Our target is a bacterial protein of the carboxymuconolactone decarboxylase family. The site we are looking at combines a loop near its amino terminus with the faces of several helices.

The target's sequence is: MPNHPRVDAERYAEGVAKYREIYGPDLPLAEHGSSDFFDLMMGHLFGEVWTGEALPVATRRLLVMGVLAAQHEFDTLGIQFSNALRTGELTTDQVREVVIQLIPYVGYPSSGSLFRVSETAIANHGAVK

We start from this antibody Fv: VH: EVQLVQSGAEVKKPGSSVKVSCKASGGTFTFYYYSWVRQAPGQGLEWMGGIFRIFGVTNYAQKFQGRVTITADESTSTAYMELSSLRSEDTAVYYCARREFGNGGYPEVSWGQGTLVTVSS VL: NFMLTQPHSVSESPGKTVTISCTRSSGDIGDNHVYWYQQRPGSAPTTVIYRNKYRPSGVPDRFSGSIDSSSNSASLTISGLKTEDEADYYCQSNDDSVVNQVFGGGTKLTVL

Predicted structure:
């Protein structure tokens, strides 16, 4: 009853591997079975949705970036920019192009935050190389 | 810049419990992780556990099995660490540290000032 | 489960360069980022390097970090040593599950 993980260990491990690929290696993890929310996120979102083969990871990330921008989730969007740069999915010029594309859809009042998080990701990426 | 202010020093008897608070101010990011780290006199830093509130993640070092409880209150931006069944070897300075993940997903770590807990008869 | 091994102490003269090593016993040093903390006597630790090589705002550029996959180690290098650099230095990394944080034993830097 209680304490039975909703996601088996193999699926959980697959989800964690994808999670680290998409969000990078610095975000903390929970032990398998310690949180239903985290177990389902690893098993379903990262283990089944992000692992789908119909769209490549780069395309899926751009889709998610649009949603995050529209929801004003700019800190999470910055994480996506940083990881797209880390994996080579986007160049610095392409990150700036994503910002330009998003401005008319989020509006100029929100464009300052969009600019800030994208330029922060670019600056941090240059420091990493 | 995040600033972390911890609760004041405590003197405790063996077998009792202590609860240390860590209040954050100045942070602007939604993605952060609190760690609790202690340092016994003349010793190095020892990780006790941590909490990543947004995902419901709480992690504990095996050494503190069943004795440590870490919580966070988002409304007051305060993390707590409670250590029970205190022993004299638990005498230490207890630090909180906070990792901010909103800086492009590459965290910086801020430290609290430390809280001395003395366990004596 | 792994350990991070640091020398117990290092010393060097002002103006010179010192390197403090941090060797990981198992797992690849490159798979989990390394952090470096400075602790002056009687003070809380402060971060001098995060994610292997980055400096927080306010940390001088004479502090640098690196990793070396061949020796499975990280290094903190302090050039142009000043007397104010005299402190204990700790490395820290995570286990492969990213659940546990592990600190090195610490290195006392003496500036002669």
């Amino acid at each position: 009853m209680p304490n039975h993980p909703r996601v088996d260990a193999e699926r959980y491990a697959e989800g964690v591997a994808k999670y680290r690929e998409i969000y990078g290696p610095d975000l903390p993890l929970a032990e398998h079975g310690s949180s239903d929310f985290f177990d389902l996120m690893m098993g379903h979102l990262f283990g089944e949705v992000w692992t789908g083969e119909a769209l490549p990871v780069a395309t899926r990330r751009l889709l998610v970036m649009g949603v995050l921008a529209a929801q004003h989730e700019f800190d999470t969007l910055g994480i996506q920019f940083s990881n797209a740069l880390r994996t080579g999915e986007l160049t610095t010029d392409q990150v700036r192009e994503v910002v330009i594309q998003l401005i008319p859809y989020v509006g100029y009042p929100s464009s300052g935050s969009l600019f800030r998080v994208s330029e922060t990701a670019i600056a941090n990426h240059g420091a990493v190389k | 810049e995040v600033q972390l202010v911890q609760s004041g020093a405590e003197v405790k008897k063996p077998g009792s419990s202590v609860k240390v608070s860590c209040k954050a101010s100045g942070g602007t990011f939604t993605f952060y992780y609190y760690s609790w780290v202690r340092q016994a006199p003349g010793q190095g830093l020892e990780w006790m556990g941590g909490i990543f509130r947004i995902f419901g993640v709480t992690n504990y070092a095996q050494k503190f099995q069943g004795r440590v409880t870490i919580t966070a209150d988002e409304s007051t931006s305060t993390a707590y660490m409670e250590l029970s069944s205190l022993r004299s070897e638990d005498t230490a300075v207890y630090y909180c540290a906070r990792r901010e993940f909103g800086n492009g997903g590459y965290p910086e770590v801020s430290w609290g000032q430390g809280t001395l807990v003395t366990v004596s008869s | 489960n792994f350990m991070l091994t640091q020398p117990h102490s290092v010393s060097e003269s002002p103006g010179k360069t010192v390197t403090i090593s941090c060797t990981r016993s198992s797992g690849d040093i490159g798979d989990n980022h390394v952090y470096w903390y400075q602790q002056r006597p009687g003070s809380a630790p402060t971060t001098v390097i995060y994610r292997n090589k980055y400096r927080p705002s306010g940390v001088p550029d004479r502090f640098s970090g690196s990793i070396d996959s061949s020796s499975n180690s990280a290094s903190l290098t302090i050039s142009g040593l000043k007397t104010e650099d005299e402190a204990d230095y700790y490395c820290q990394s995570n286990d492969d599950s990213v659940v546990n944080q592990v600190f090195g034993g610490g290195t006392k830097l003496t500036v002669l």

Every structure and outcome here is computed, so treat each as a plausible guess rather than a measurement. Binder residues carry H: or L: for the heavy or light chain, target residues have no prefix, and numbering runs sequentially along each chain. Each round builds on the best design so far, the baseline.

In round one, with H:p.Gly104His + L:p.His33Lys introduced, predicted affinity falls. In the baseline, the backbone of H:Gly104 hydrogen-bonds to Ser82, and L:His33 to Asp26 in the target's loop. The variant cannot be placed reliably, so we cannot say which change does the harm.

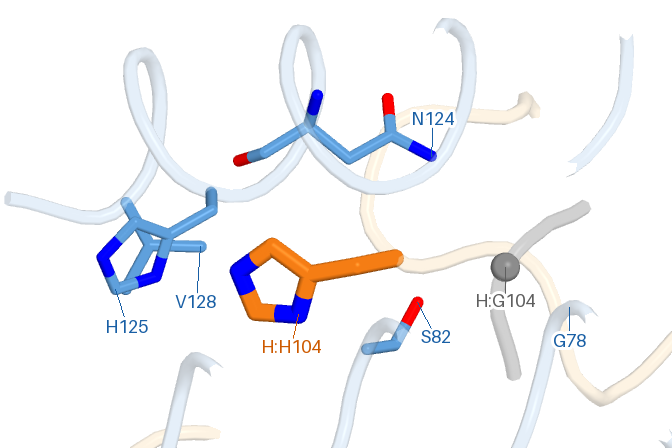
H:p.Gly104His is overlaid on the earlier pose near Ser82 and Asn124, with the old side chain gray, the new one orange and target residues blue. Throughout, dashed lines are the polar contacts of just the one model drawn; some don't hold up in repeat predictions, and the text doesn't count them.

In round two, with H:p.Asn59Asp + H:p.Phe101Ser, the binder is expected to grip less well. H:Asn59 normally bonds to the Leu29 backbone, while H:Phe101 lies against Asp26, Leu27 and Pro28. The new pose is uncertain, but losing an amide donor and an aromatic ring could loosen the hold on this loop.

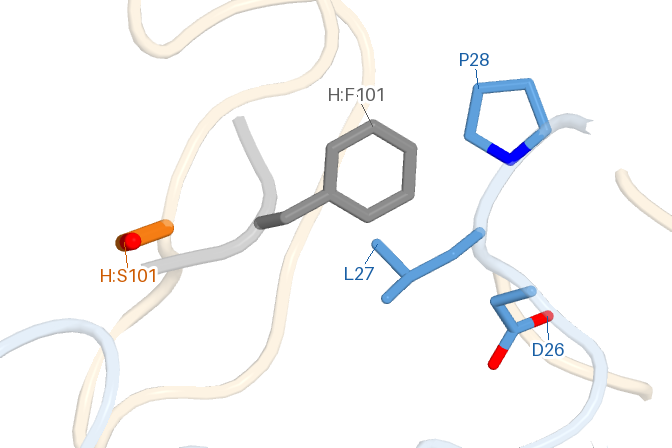
H:p.Phe101Ser is overlaid on the earlier pose beside Asp26, Leu27 and Pro28.

Next, H:p.Gly105Met + L:p.Val99Met may make the binder less potent, by prediction. H:Gly105 only grazes Asp26 and Ser82, and L:Val99 brushes Leu29 through Glu31. Perhaps a long methionine finds no room, though there is no dependable pose to check.

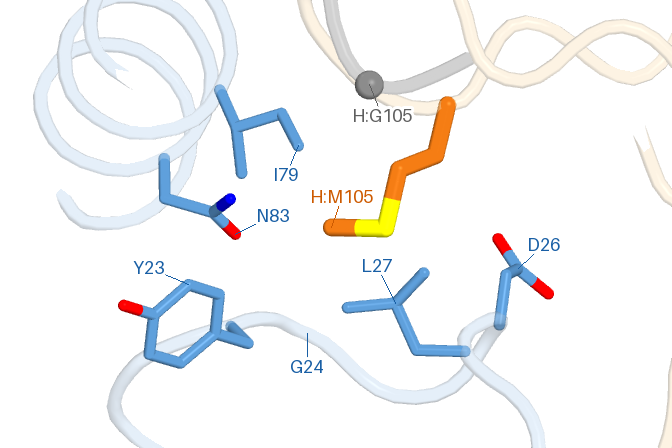
H:p.Gly105Met appears with Tyr23, Asp26, Leu27 and Ile79.

Versus the baseline, round four's H:p.Gly104Pro + L:p.Tyr54Asn is modelled to bind about equally well. Proline trades the Ser82 bond for contact with Thr120 and Asn124, and neighbouring H:Asn103 loses its bond to Asn124. Where L:Tyr54 leans on Ala127 and Val128 and bonds to the latter's backbone, asparagine just skims Val128. These gains and losses may cancel.

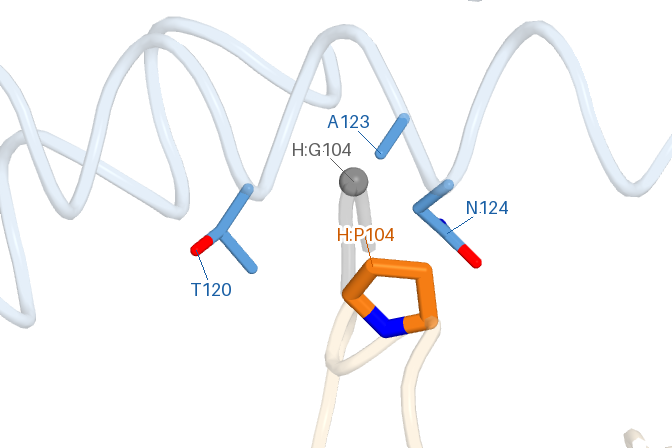
H:p.Gly104Pro is shown near Thr120 and Asn124, with the old binder overlaid on the new pose.

A note on round five: H:p.Thr30Ser + H:p.Phe52Leu weakens computed affinity. The baseline has the H:Thr30 backbone bonded to Asp75 and H:Phe52 resting on Leu27 and Pro28. Aromatic rings pair well with proline, so leucine may be a poor substitute, but the changes come together and the variant's placement is unclear.

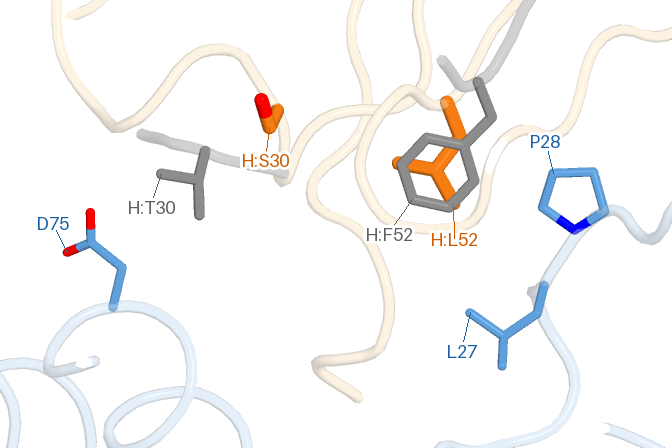
H:p.Thr30Ser + H:p.Phe52Leu appears with Leu27, Pro28 and Asp75.

In round six, with H:p.Ile54Leu + H:p.Gly104Leu introduced, predicted affinity holds steady. Neither residue at H:54 makes lasting contact, and H:Leu104 gives up Ser82 to brush Thr120 and Asn124. Elsewhere, H:Phe55 exchanges Phe37 for Tyr19, while H:Phe29 and H:Thr30 release Asp75, suggesting those contacts are dispensable.

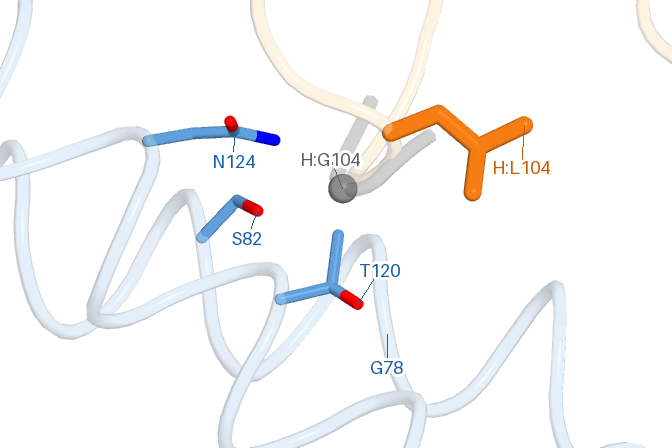
H:p.Gly104Leu is drawn with Ser82, Thr120 and Asn124.

With round seven's H:p.Phe52Ile + H:p.Phe101Asp, the modelled grip is worse. Both rings covering Leu27 and Pro28 are gone, and no trustworthy pose emerges. The new aspartate might also repel Asp26. Our baseline is still the starting design.

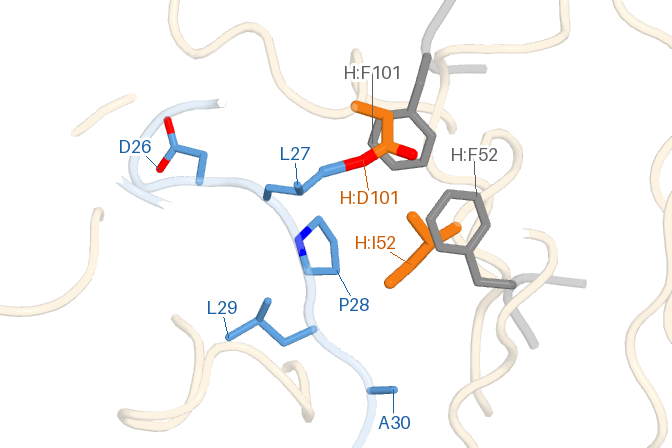
H:p.Phe52Ile + H:p.Phe101Asp appears beside the stretch from Asp26 to Ala30.

In round eight, L:p.His33Tyr + L:p.Val99Thr is predicted to make the binder far more potent. Tyrosine replaces histidine's hydrogen bond to Asp26 with packing against Pro25 and Asp26, and threonine settles against Glu31, which valine hardly reaches. Around them, L:Asn32 gains a hydrogen bond to Arg20, L:Tyr35 gains one to Asp26, and L:Val98 meets Asp26. A broader ring and a small polar side chain plausibly seat the light chain better on this charged loop. We carry both forward, without being able to divide the credit.

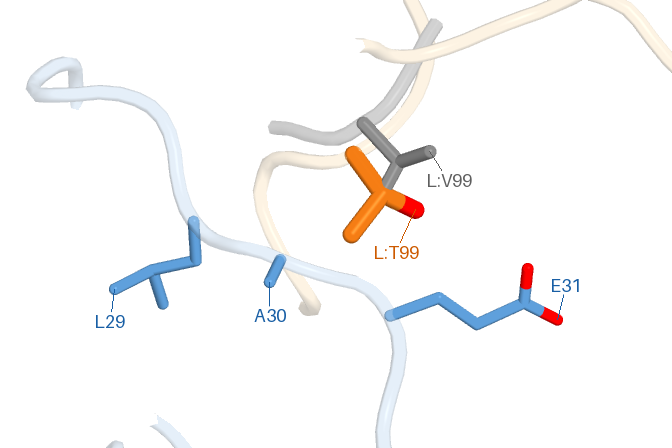
L:p.Val99Thr is shown with Leu29, Ala30 and Glu31.

Against this new baseline, H:p.Thr30Asn + H:p.Asn103Tyr is computed to bind about as well. H:Asn103, by now bonded to Ser82 and touching Thr120, becomes a tyrosine that spans Asp75, Gly78, Val117 and Thr120 and hydrogen-bonds to Arg116. Meanwhile H:30 loses its hold on Asp75. Either that offsets the gain, or the added helix contacts are worth little.

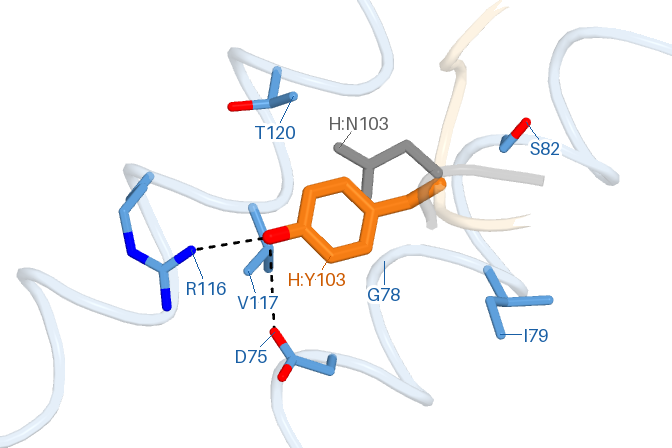
H:p.Asn103Tyr appears among Asp75, Ser82, Arg116 and Thr120.

As for round ten, H:p.Phe31Leu + L:p.Tyr35His leaves expected affinity much as it is. Leucine keeps phenylalanine's contacts with Asp75 and Ile79 but misses Thr76, and the shorter histidine drops the bond to Asp26. That bond alone seems not to be essential.

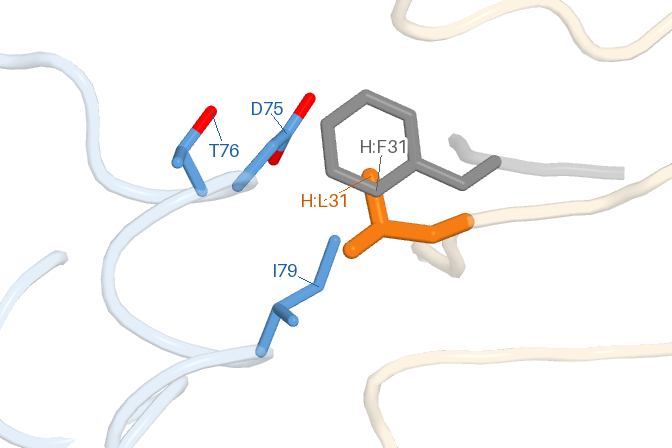
H:p.Phe31Leu is drawn with Asp75, Thr76 and Ile79.

In round eleven, with H:p.Phe29Asp + L:p.Arg51Gly introduced, predicted affinity stays level. H:29 has no stable contact before or after. Removing L:Arg51 costs a salt bridge to Asp26, but L:Tyr35 now presses on that aspartate, L:Asn94 hydrogen-bonds to it, and H:Tyr106 meets Arg86, which may compensate.

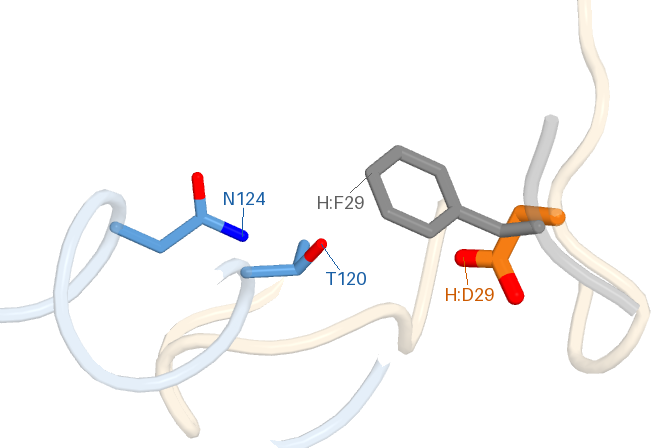
H:p.Phe29Asp is shown with Thr120 and Asn124.

With H:p.Phe31Val + L:p.Asp96Thr in round twelve, the modelled grip is about the same. Valine keeps only Ile79 of the ring's partners, again suggesting that H:31 need not be aromatic. L:96 bonds to Arg20 through its backbone, which threonine can do just as aspartate does.

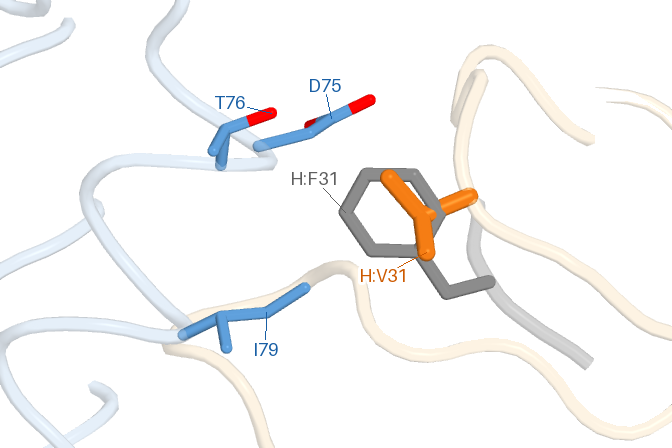
H:p.Phe31Val appears beside Asp75, Thr76 and Ile79.

In round thirteen, L:p.Asp31Lys + L:p.Tyr54Asn is expected to make the binder more potent. L:31 keeps its backbone bond to Arg20, L:54 still rests on Val128, and L:Val98 picks up Pro25. These contacts explain little. Lysine might suit the acidic loop nearby, and L:p.Tyr54Asn was part of a neutral pair earlier, but neither change is tested alone. Both join the baseline.

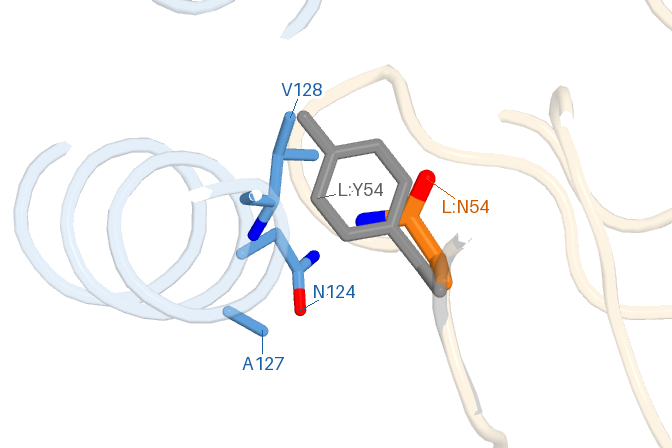
L:p.Tyr54Asn is shown near Ala127 and Val128, with the old binder overlaid on the new pose.

Versus that baseline, H:p.Val57Ile + L:p.Val98Asn is predicted to bind better. The longer isoleucine adds Leu29 to its contacts with Ala30 and Phe38. At L:98, asparagine keeps valine's backbone bond to Leu29 and most of its packing, swapping Asp26 for Pro28. It also hydrogen-bonds to Arg20 and the backbones of Gly24 and Leu27, as an amide is well equipped to do. L:Asp96 gains a salt bridge to Arg20, while H:Thr30 loses its backbone bond to Asp75. Either change may contribute, and we keep both.

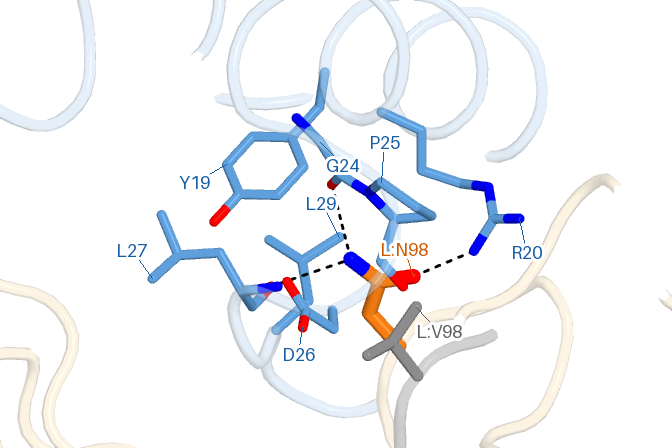
L:p.Val98Asn is drawn with Arg20, Gly24, Leu27 and Leu29.

Our best design therefore carries H:p.Val57Ile + L:p.Asp31Lys + L:p.His33Tyr + L:p.Tyr54Asn + L:p.Val98Asn + L:p.Val99Thr. It is predicted to bind far better than the start, with moderate confidence in the modelled interface.

Its sequence is: VH: EVQLVQSGAEVKKPGSSVKVSCKASGGTFTFYYYSWVRQAPGQGLEWMGGIFRIFGITNYAQKFQGRVTITADESTSTAYMELSSLRSEDTAVYYCARREFGNGGYPEVSWGQGTLVTVSS VL: NFMLTQPHSVSESPGKTVTISCTRSSGDIGKNYVYWYQQRPGSAPTTVIYRNKNRPSGVPDRFSGSIDSSSNSASLTISGLKTEDEADYYCQSNDDSNTNQVFGGGTKLTVL

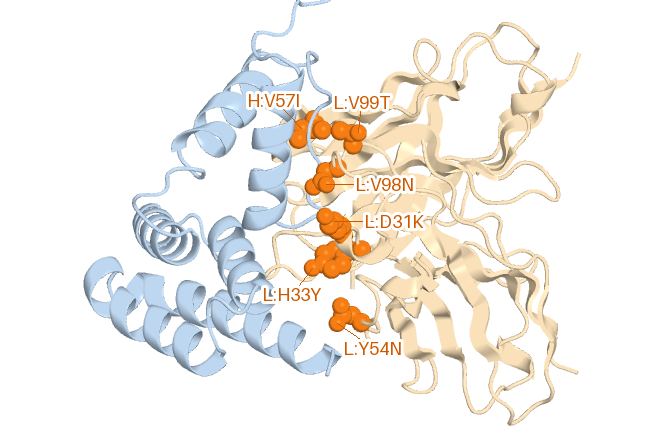
The whole complex shows the target in pale blue and the binder in pale orange, with side chains that differ from the start as orange spheres.

So what does this target want? The predictions favor a close hold on Arg20 and the loop from Gly24 to Glu31. The heavy chain supplies mostly hydrophobic cover: rings at H:52 and H:101 over Leu27 and Pro28, and isoleucine at H:57, with H:Asn59 bonding to the loop's backbone. The light chain supplies tyrosine at L:33 against Pro25 and Asp26, an amide at L:98 for the backbone and Arg20, and threonine at L:99 for Glu31. Lysine at L:31 and asparagine at L:54 are favored as a pair. Extra helix contacts from H:103 or H:104 bring no net predicted gain, and H:31 tolerates smaller hydrophobic residues. Remembering that every change came with a partner, the predictions argue against stripping the rings from the loop, and more tentatively against long side chains such as methionine at H:105 and L:99 or lysine at L:33.